# Design review: a nanobody against a bacterial four helix bundle protein

The starting design was a 119-residue nanobody that sat with all three of its binding loops (CDRs) against the helices of its target, a bacterial four helix bundle protein.

Target sequence: MKRSIAYDKAFKFSTRIVKLYKYLCSEKKEFVLSKQILRSGTSIGANLKEGLYGQSKKDFISKLSISLKEAAETEYWIDLLFETDYIEERMAISLKNDLVEIIKILTSSLKTSKNNLENS

Starting nanobody: QVQLQESGGGLVQPGGSLRLSCAASGFTFRMSYMSWVRQAPGEGREWVSTIYLDESNKYYADSVKGRFTIARDNVKNTLYLLMDSLKSDDTAVYYCARSRHVLLGPEYWGQGTQVTVSS

Predicted structure:
Amino acid sequence: MKRSIAYDKAFKFSTRIVKLYKYLCSEKKEFVLSKQILRSGTSIGANLKEGLYGQSKKDFISKLSISLKEAAETEYWIDLLFETDYIEERMAISLKNDLVEIIKILTSSLKTSKNNLENS
Amino acid sequence: QVQLQESGGGLVQPGGSLRLSCAASGFTFRMSYMSWVRQAPGEGREWVSTIYLDESNKYYADSVKGRFTIARDNVKNTLYLLMDSLKSDDTAVYYCARSRHVLLGPEYWGQGTQVTVSS
Repeated sequence: MKRSIAYDKAFKFSTRIVKLYKYLCSEKKEFVLSKQILRSGTSIGANLKEGLYGQSKKDFISKLSISLKEAAETEYWIDLLFETDYIEERMAISLKNDLVEIIKILTSSLKTSKNNLENS
Repeated sequence: QVQLQESGGGLVQPGGSLRLSCAASGFTFRMSYMSWVRQAPGEGREWVSTIYLDESNKYYADSVKGRFTIARDNVKNTLYLLMDSLKSDDTAVYYCARSRHVLLGPEYWGQGTQVTVSS
């Protein structure tokens, strides 16, 4: 079984997103945006997991790209939830710090993987 | 309205130091990603450094790594660039820049502050 730092961080982030989803449902009675962030936020790790089991370098690059797209969407949902007063600033900053770190790792991994594909 | 005002530029000898400041207003500073970008005469803009939401997420261009330090004060809504060991190649207009998105470039820039490194 392959392991990656990016996957481990993405899974930990997903657990925070599930907790956020439960909070939004139970404490804020918000049931629409919460489902959007749940899907996008947990899909980061899910697509990374699929990429780790991929059959080719192109498959891995494809799954990394999808994970980045989901991360960008999640960034949008966090900002929207903050701007509409569903989450407080401290929570938004904490989630975004985790997400920034994941995005930077994914971006670096994608750049390296594309360079290796071009050079092989 | 988003406003970014750089200051602290000037003329300095090689090996010298400068501290740039950027006063920010018109947006939630501590929710924004902040960058320094520079433009030398006759060249395009070159990314220098980015600080995300806190001091643990800082990144630098290879050309300035180890010599420049980016910092932010979320109470004063001010971005800083501490420049040490300045070289003639660091001569440029330095812009403070704001972004709300990690994967997209900055959305707003200030007017810039001139840094000139010459003997």

In CDR1, Arg30 formed a salt bridge with target Glu89, Met31 lay against target Phe82, Ala92, Ile93 and Lys96, and Tyr33 hydrogen-bonded to target Glu75. In CDR2, Tyr52, Leu53, Asp54 and Tyr59 lined the target from Lys96 to Lys104. In CDR3, Val102 and Leu103 met target Ile103. All structures and outcomes here were computed by a prediction model, not measured, and real binding may differ.

## Step 1: T28K+Y52W+L53H+V102K

With T28K+Y52W+L53H+V102K, predicted affinity decreased sharply. Binder Tyr52, Leu53 and Val102 had covered target Lys96, Val100, Ile103 and Lys104, while binder Thr28 only grazed target Glu89. The model could not place the variant reliably. Extra bulk and charge beside the target's nonpolar side chains may have been responsible, but no single replacement could be blamed.

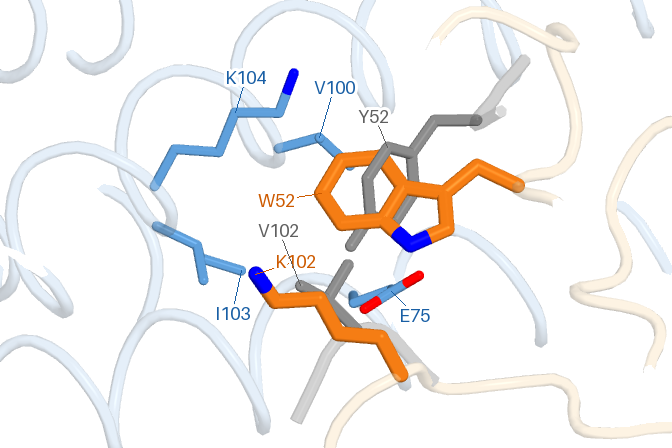
V102K and Y52W near target Glu75, Val100, Ile103 and Lys104, with old side chains in gray, new ones in orange and target residues in blue. In every panel, a dashed line is a polar contact in that particular model; the text goes by what most predictions agree on, which may be fewer bonds.

## Step 2: L53I+V102L

The L53I+V102L variant was predicted to bind far more weakly than the starting design. Binder Leu53 had rested on target Lys96, and binder Val102 had touched target Ile103 while its backbone hydrogen-bonded to target Glu75. No dependable pose emerged. Both replacements preserved hydrophobicity, which suggested that shape mattered at one or both sites.

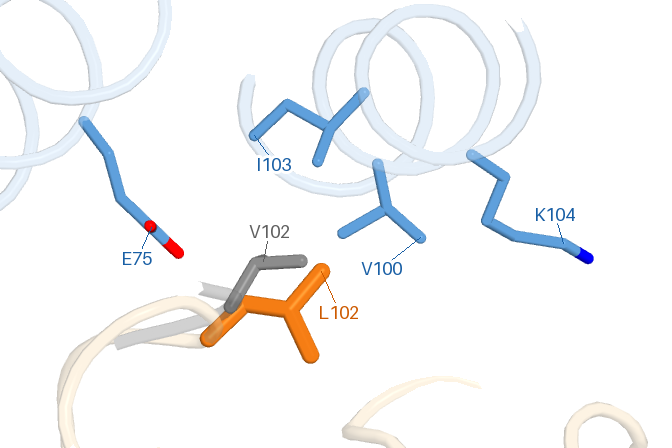
V102L beside target Glu75, Val100, Ile103 and Lys104.

## Step 3: D54K+H101F

With D54K+H101F, predicted affinity increased, and both replacements were carried forward in the best design so far. Binder His101 had only brushed target Glu75, whereas Phe101 lay against target Glu75, Tyr76 and Asp79. The larger, nonpolar ring plausibly fitted the tyrosine and the carbon portions of the acidic side chains better.

Binder Lys54 leaned on target Asn97, giving up the hydrogen bond that aspartate had made. Elsewhere, binder Thr28 reached target Phe82, and binder Arg100 gained a backbone hydrogen bond with target Lys96. The contributions of the two replacements were not separated.

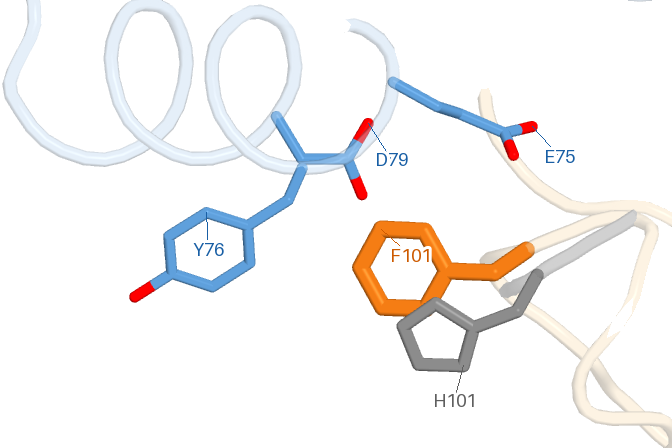
H101F beside target Glu75, Tyr76 and Asp79.

## Step 4: R30L+Y59R+R100E+F101I

R30L+Y59R+R100E+F101I made the nanobody much less likely to bind, by the model. Binder Arg30 and Arg100 had formed salt bridges with target Glu89 and Asp79, respectively. Removing one charge and reversing the other probably suited this acidic surface poorly. The rings at binder positions 59 and 101 also disappeared, and without a trustworthy pose the causes remained unresolved.

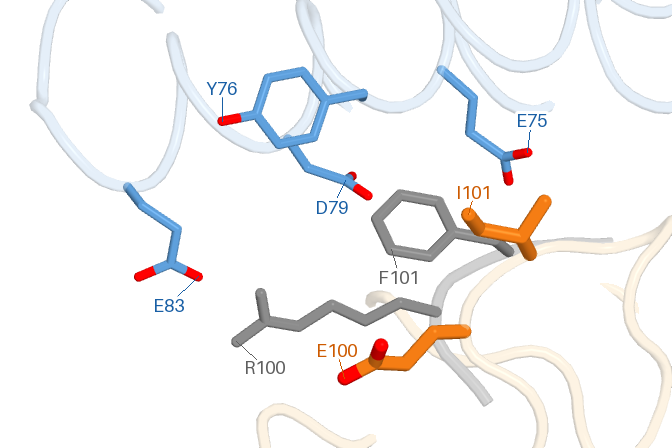
F101I and R100E with target Glu75, Tyr76, Asp79 and Glu83.

## Step 5: Y33K+Y52L+L53Y+Y59F

The predicted effect of Y33K+Y52L+L53Y+Y59F was strongly negative. Binder Tyr33 had hydrogen-bonded to target Glu75 while lying against target Lys96 and Val100, a double role that a flexible lysine might struggle to fill. The other replacements altered side chains facing target Ile93, Lys96, Val100 and Lys104. The variant's placement was too uncertain to reveal new contacts.

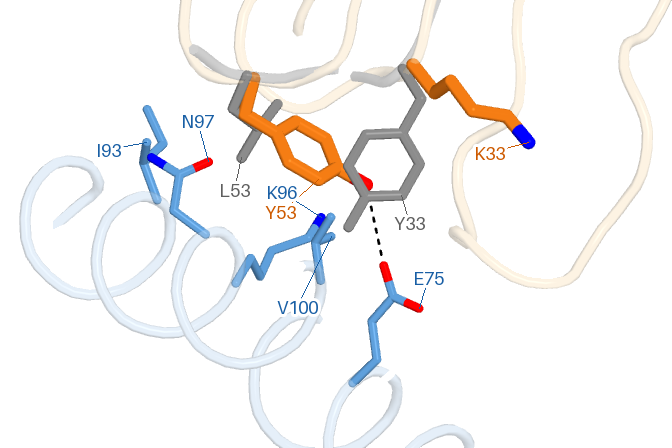
L53Y and Y33K among target Glu75, Ile93, Lys96, Asn97 and Val100.

## Step 6: Y33R+Y52W+L53H+F101N

Y33R+Y52W+L53H+F101N was predicted to bind much more weakly than the best design so far. No convincing complex was obtained. Binder Tyr33, Leu53 and Phe101 had supplied rings or nonpolar surface against target residues including Tyr76, Ile93 and Val100. More polar side chains probably served these patches badly, although the larger tryptophan at binder position 52 may also have interfered.

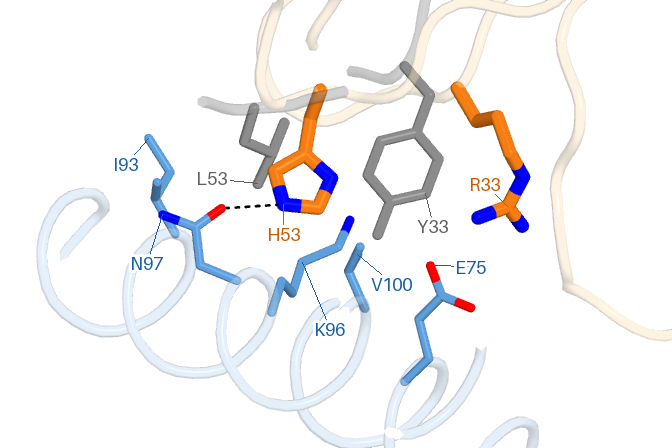
L53H and Y33R near target Glu75, Ile93, Lys96, Asn97 and Val100.

## Step 7: Y59I+L103Y

Predicted affinity fell steeply with Y59I+L103Y. Binder Tyr59 had rested against target Lys104, but Ile59 found no lasting contact. Binder Leu103 had touched target Leu68 and Ile103, whereas Tyr103 met target Ala72 instead, perhaps because its longer, polar-tipped side chain did not fit the original site. Binder Asn57 gained a hydrogen bond to target Lys104, while binder Thr28 lost contact with target Phe82.

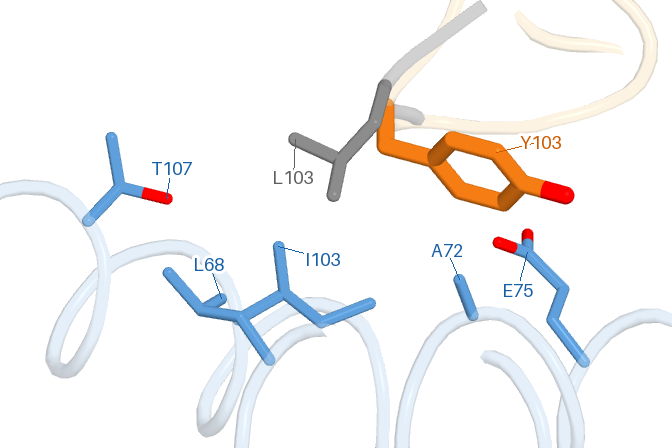
L103Y with target Leu68, Ala72, Glu75, Ile103 and Thr107.

## Step 8: Y33S+V102E

By the model, Y33S+V102E was far less likely to bind. It had no reliable pose, leaving only the earlier contacts as a guide. Serine was probably too short to reproduce binder Tyr33's contacts with target Glu75, Lys96 and Val100. Glutamate introduced a charge where binder Val102 had met target Val100 and Ile103, close to the target's acidic Glu75.

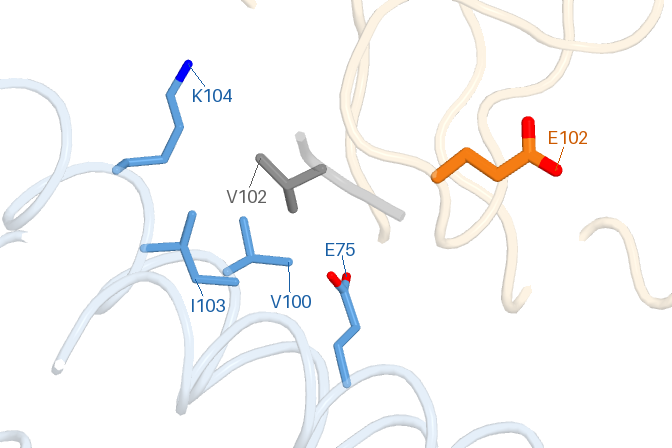
V102E, overlaid on the earlier design's pose, with target Glu75, Val100, Ile103 and Lys104.

## Step 9: M31V+F101L

M31V+F101L had a negative predicted effect. Binder Val31 kept the packing against target Phe82 and Ile93 and the backbone hydrogen bond with target Lys96, but lost methionine's packing against target Ala92 and Lys96. Binder Leu101 retained target Glu75 but no longer reached Tyr76 or Asp79. Both side chains covered less of the target, so either could have contributed.

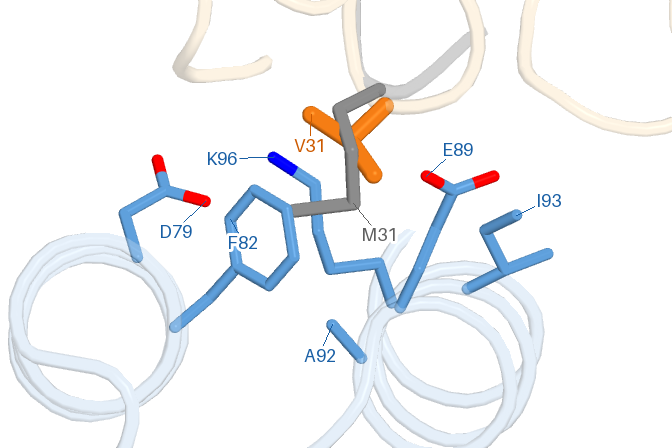
M31V near target Phe82, Ala92, Ile93 and Lys96.

## Step 10: M31A+K54G+F101H+V102A

After M31A+K54G+F101H+V102A, predicted affinity decreased greatly. Binder Ala31 scarcely reached target Lys96, His101 only skimmed target Glu75, and Ala102 kept target Ile103 but lost Val100. Binder Arg100 also lost its backbone hydrogen bond with target Lys96. New hydrogen bonds to target Asn97, from the binder's Gly54 backbone and Asn57, apparently could not make up for the thinner packing.

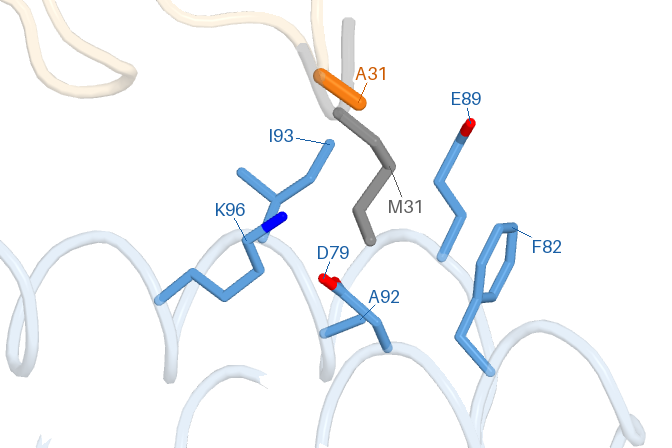
M31A near target Phe82, Ala92, Ile93 and Lys96.

## Step 11: R100E+F101D

The model predicted far weaker binding for R100E+F101D. Binder Arg100 had paired with target Asp79, and binder Phe101 had covered target Glu75, Tyr76 and Asp79. Placing carboxylates opposite this acidic patch probably added repulsion to the loss of the salt bridge and ring, though no credible pose was available to confirm it.

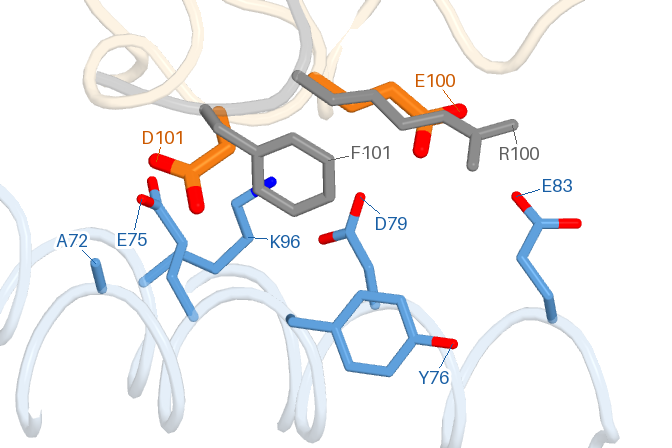
F101D and R100E, overlaid on the earlier design's pose, near target Glu75, Tyr76, Asp79 and Glu83.

## Step 12: T28S+M31V

T28S+M31V was predicted to bind more tightly and became the best design so far. Binder Ser28 touched target Phe82 as threonine had. Binder Val31 again kept target Phe82, Ile93 and the backbone hydrogen bond with Lys96, while covering less than methionine. These contacts did not explain the gain. Since M31V also appeared in step 9, F101L now seemed the likelier cause of that earlier decline.

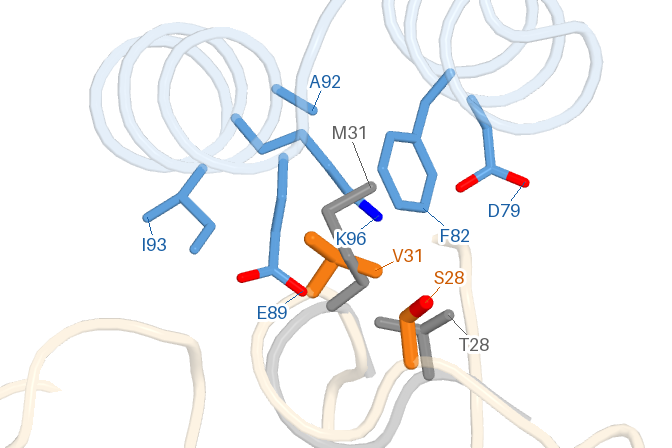
M31V and T28S with target Phe82, Glu89, Ala92, Ile93 and Lys96.

## Step 13: S32F+M34F+N57D+L104S

The predicted effect of S32F+M34F+N57D+L104S was positive, and all four replacements were kept. Binder positions 32, 34 and 104 had no persistent target contact before or after. Binder Asp57 lightly touched target Lys104 as well as Val100, which asparagine had already grazed, while binder Val31 lost its backbone hydrogen bond with target Lys96. Attraction to target Lys104 or altered loop support might have helped, but the contacts offered no clear explanation.

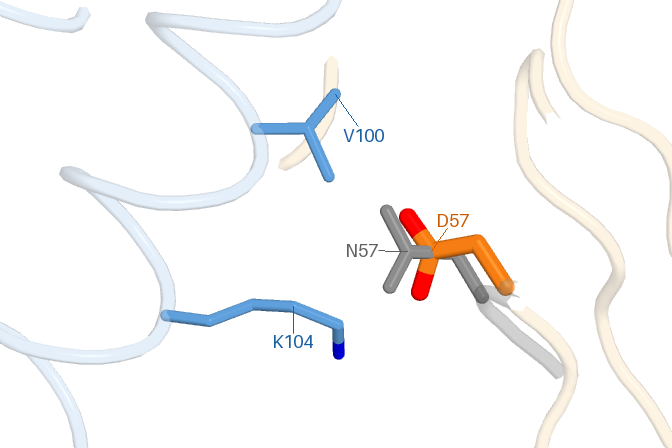
N57D beside target Val100 and Lys104.

## Step 14: V31I+F101H

V31I+F101H lowered predicted affinity relative to the best design so far. Binder Ile31 kept target Phe82 and Ile93 and restored the backbone hydrogen bond with target Lys96. Target Lys104 gained a salt bridge from binder Asp57 and a hydrogen bond from binder Tyr59. However, binder His101 touched only target Glu75 and Tyr76, losing Asp79. Poorer packing there was a plausible cause, although a cost from isoleucine could not be excluded.

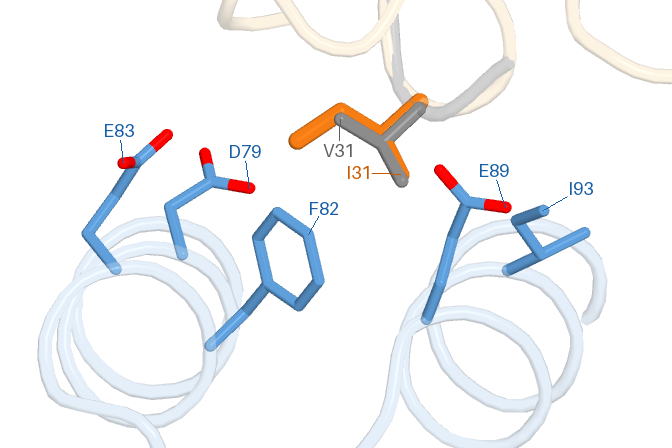
V31I among target Asp79, Phe82, Glu83, Glu89 and Ile93.

## Step 15: R30N+R100Q

With R30N+R100Q, the nanobody was less likely to bind, by the model. Binder Asn30 exchanged the salt bridge with target Glu89 for a hydrogen bond and lost target Ile93. Binder Arg100 had by now paired with both Asp79 and Glu83 of the target, whereas Gln100 hydrogen-bonded to Asp79 and missed Glu83. Binder Phe101 also lost target Asp79.

Shorter, neutral side chains appeared to be poor substitutes opposite these acids, even though binder Asp57 and Tyr59 again formed polar contacts with target Lys104.

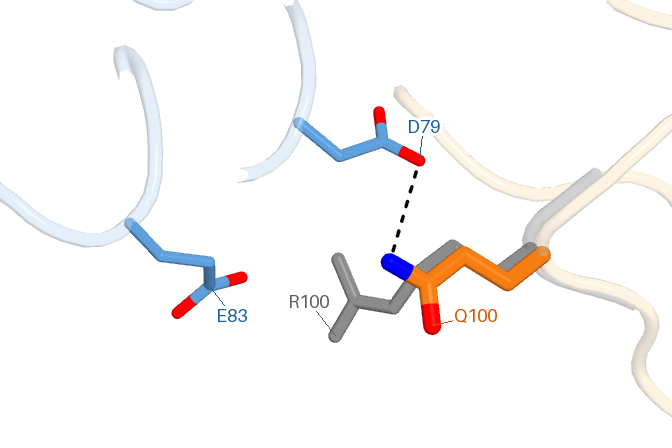
R100Q beside target Asp79 and Glu83.

## Step 16: S28T+R30K+Y52F+L53V

Weaker binding was predicted for S28T+R30K+Y52F+L53V. Binder Lys30 preserved the salt bridge with target Glu89, and binder Phe52 and Val53 retained their predecessors' partners. Binder Thr28 added contact with target Glu89, and binder Asp57 paired with target Lys104. The contacts therefore did not account for the decline.

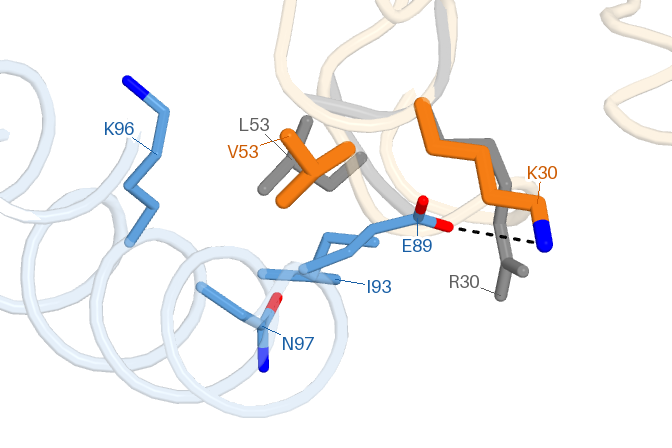
L53V and R30K with target Glu89, Ile93, Lys96 and Asn97.

## The final design and what the target favored

The best design overall came from step 13 and carried T28S+M31V+S32F+M34F+D54K+N57D+H101F+L104S. It was predicted to bind far more tightly than the start, with a confidently modelled interface.

Final nanobody: QVQLQESGGGLVQPGGSLRLSCAASGFSFRVFYFSWVRQAPGEGREWVSTIYLKESDKYYADSVKGRFTIARDNVKNTLYLLMDSLKSDDTAVYYCARSRFVLSGPEYWGQGTQVTVSS

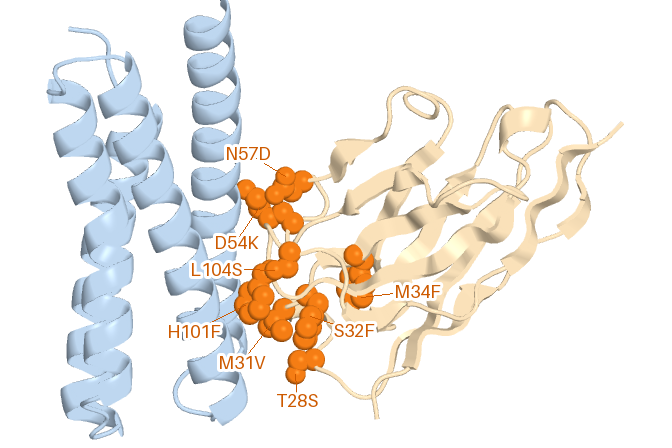
The whole final complex, with the target in pale blue, the binder in pale orange and side chains that differ from the start as orange spheres.

The predictions favored arginine at binder positions 30 and 100, opposite target Glu89 and the Asp79/Glu83 pair, and phenylalanine at binder position 101, across target Glu75, Tyr76 and Asp79. Every variant that replaced this phenylalanine fared worse, though each also carried other changes.

They also favored closely fitting nonpolar side chains: binder Val31 against target Phe82 and Ile93, Leu53 against target Ile93 and Lys96, Val102 against target Val100 and Ile103, and Leu103 against target Leu68 and Ile103. Binder Tyr33, Tyr52 and Tyr59 supplied rings along target Lys96, Val100 and Lys104, with Tyr33 also hydrogen-bonding to target Glu75 and Lys96.

The model disfavored combinations that put acids at binder positions 100 to 102, neutralized the arginines, removed the tyrosine rings or trimmed packing residues to alanine. Conservative replacements were not reliably tolerated, and extra polar contacts did not guarantee higher predicted affinity. Because every step combined replacements, these preferences for individual positions remained inferences.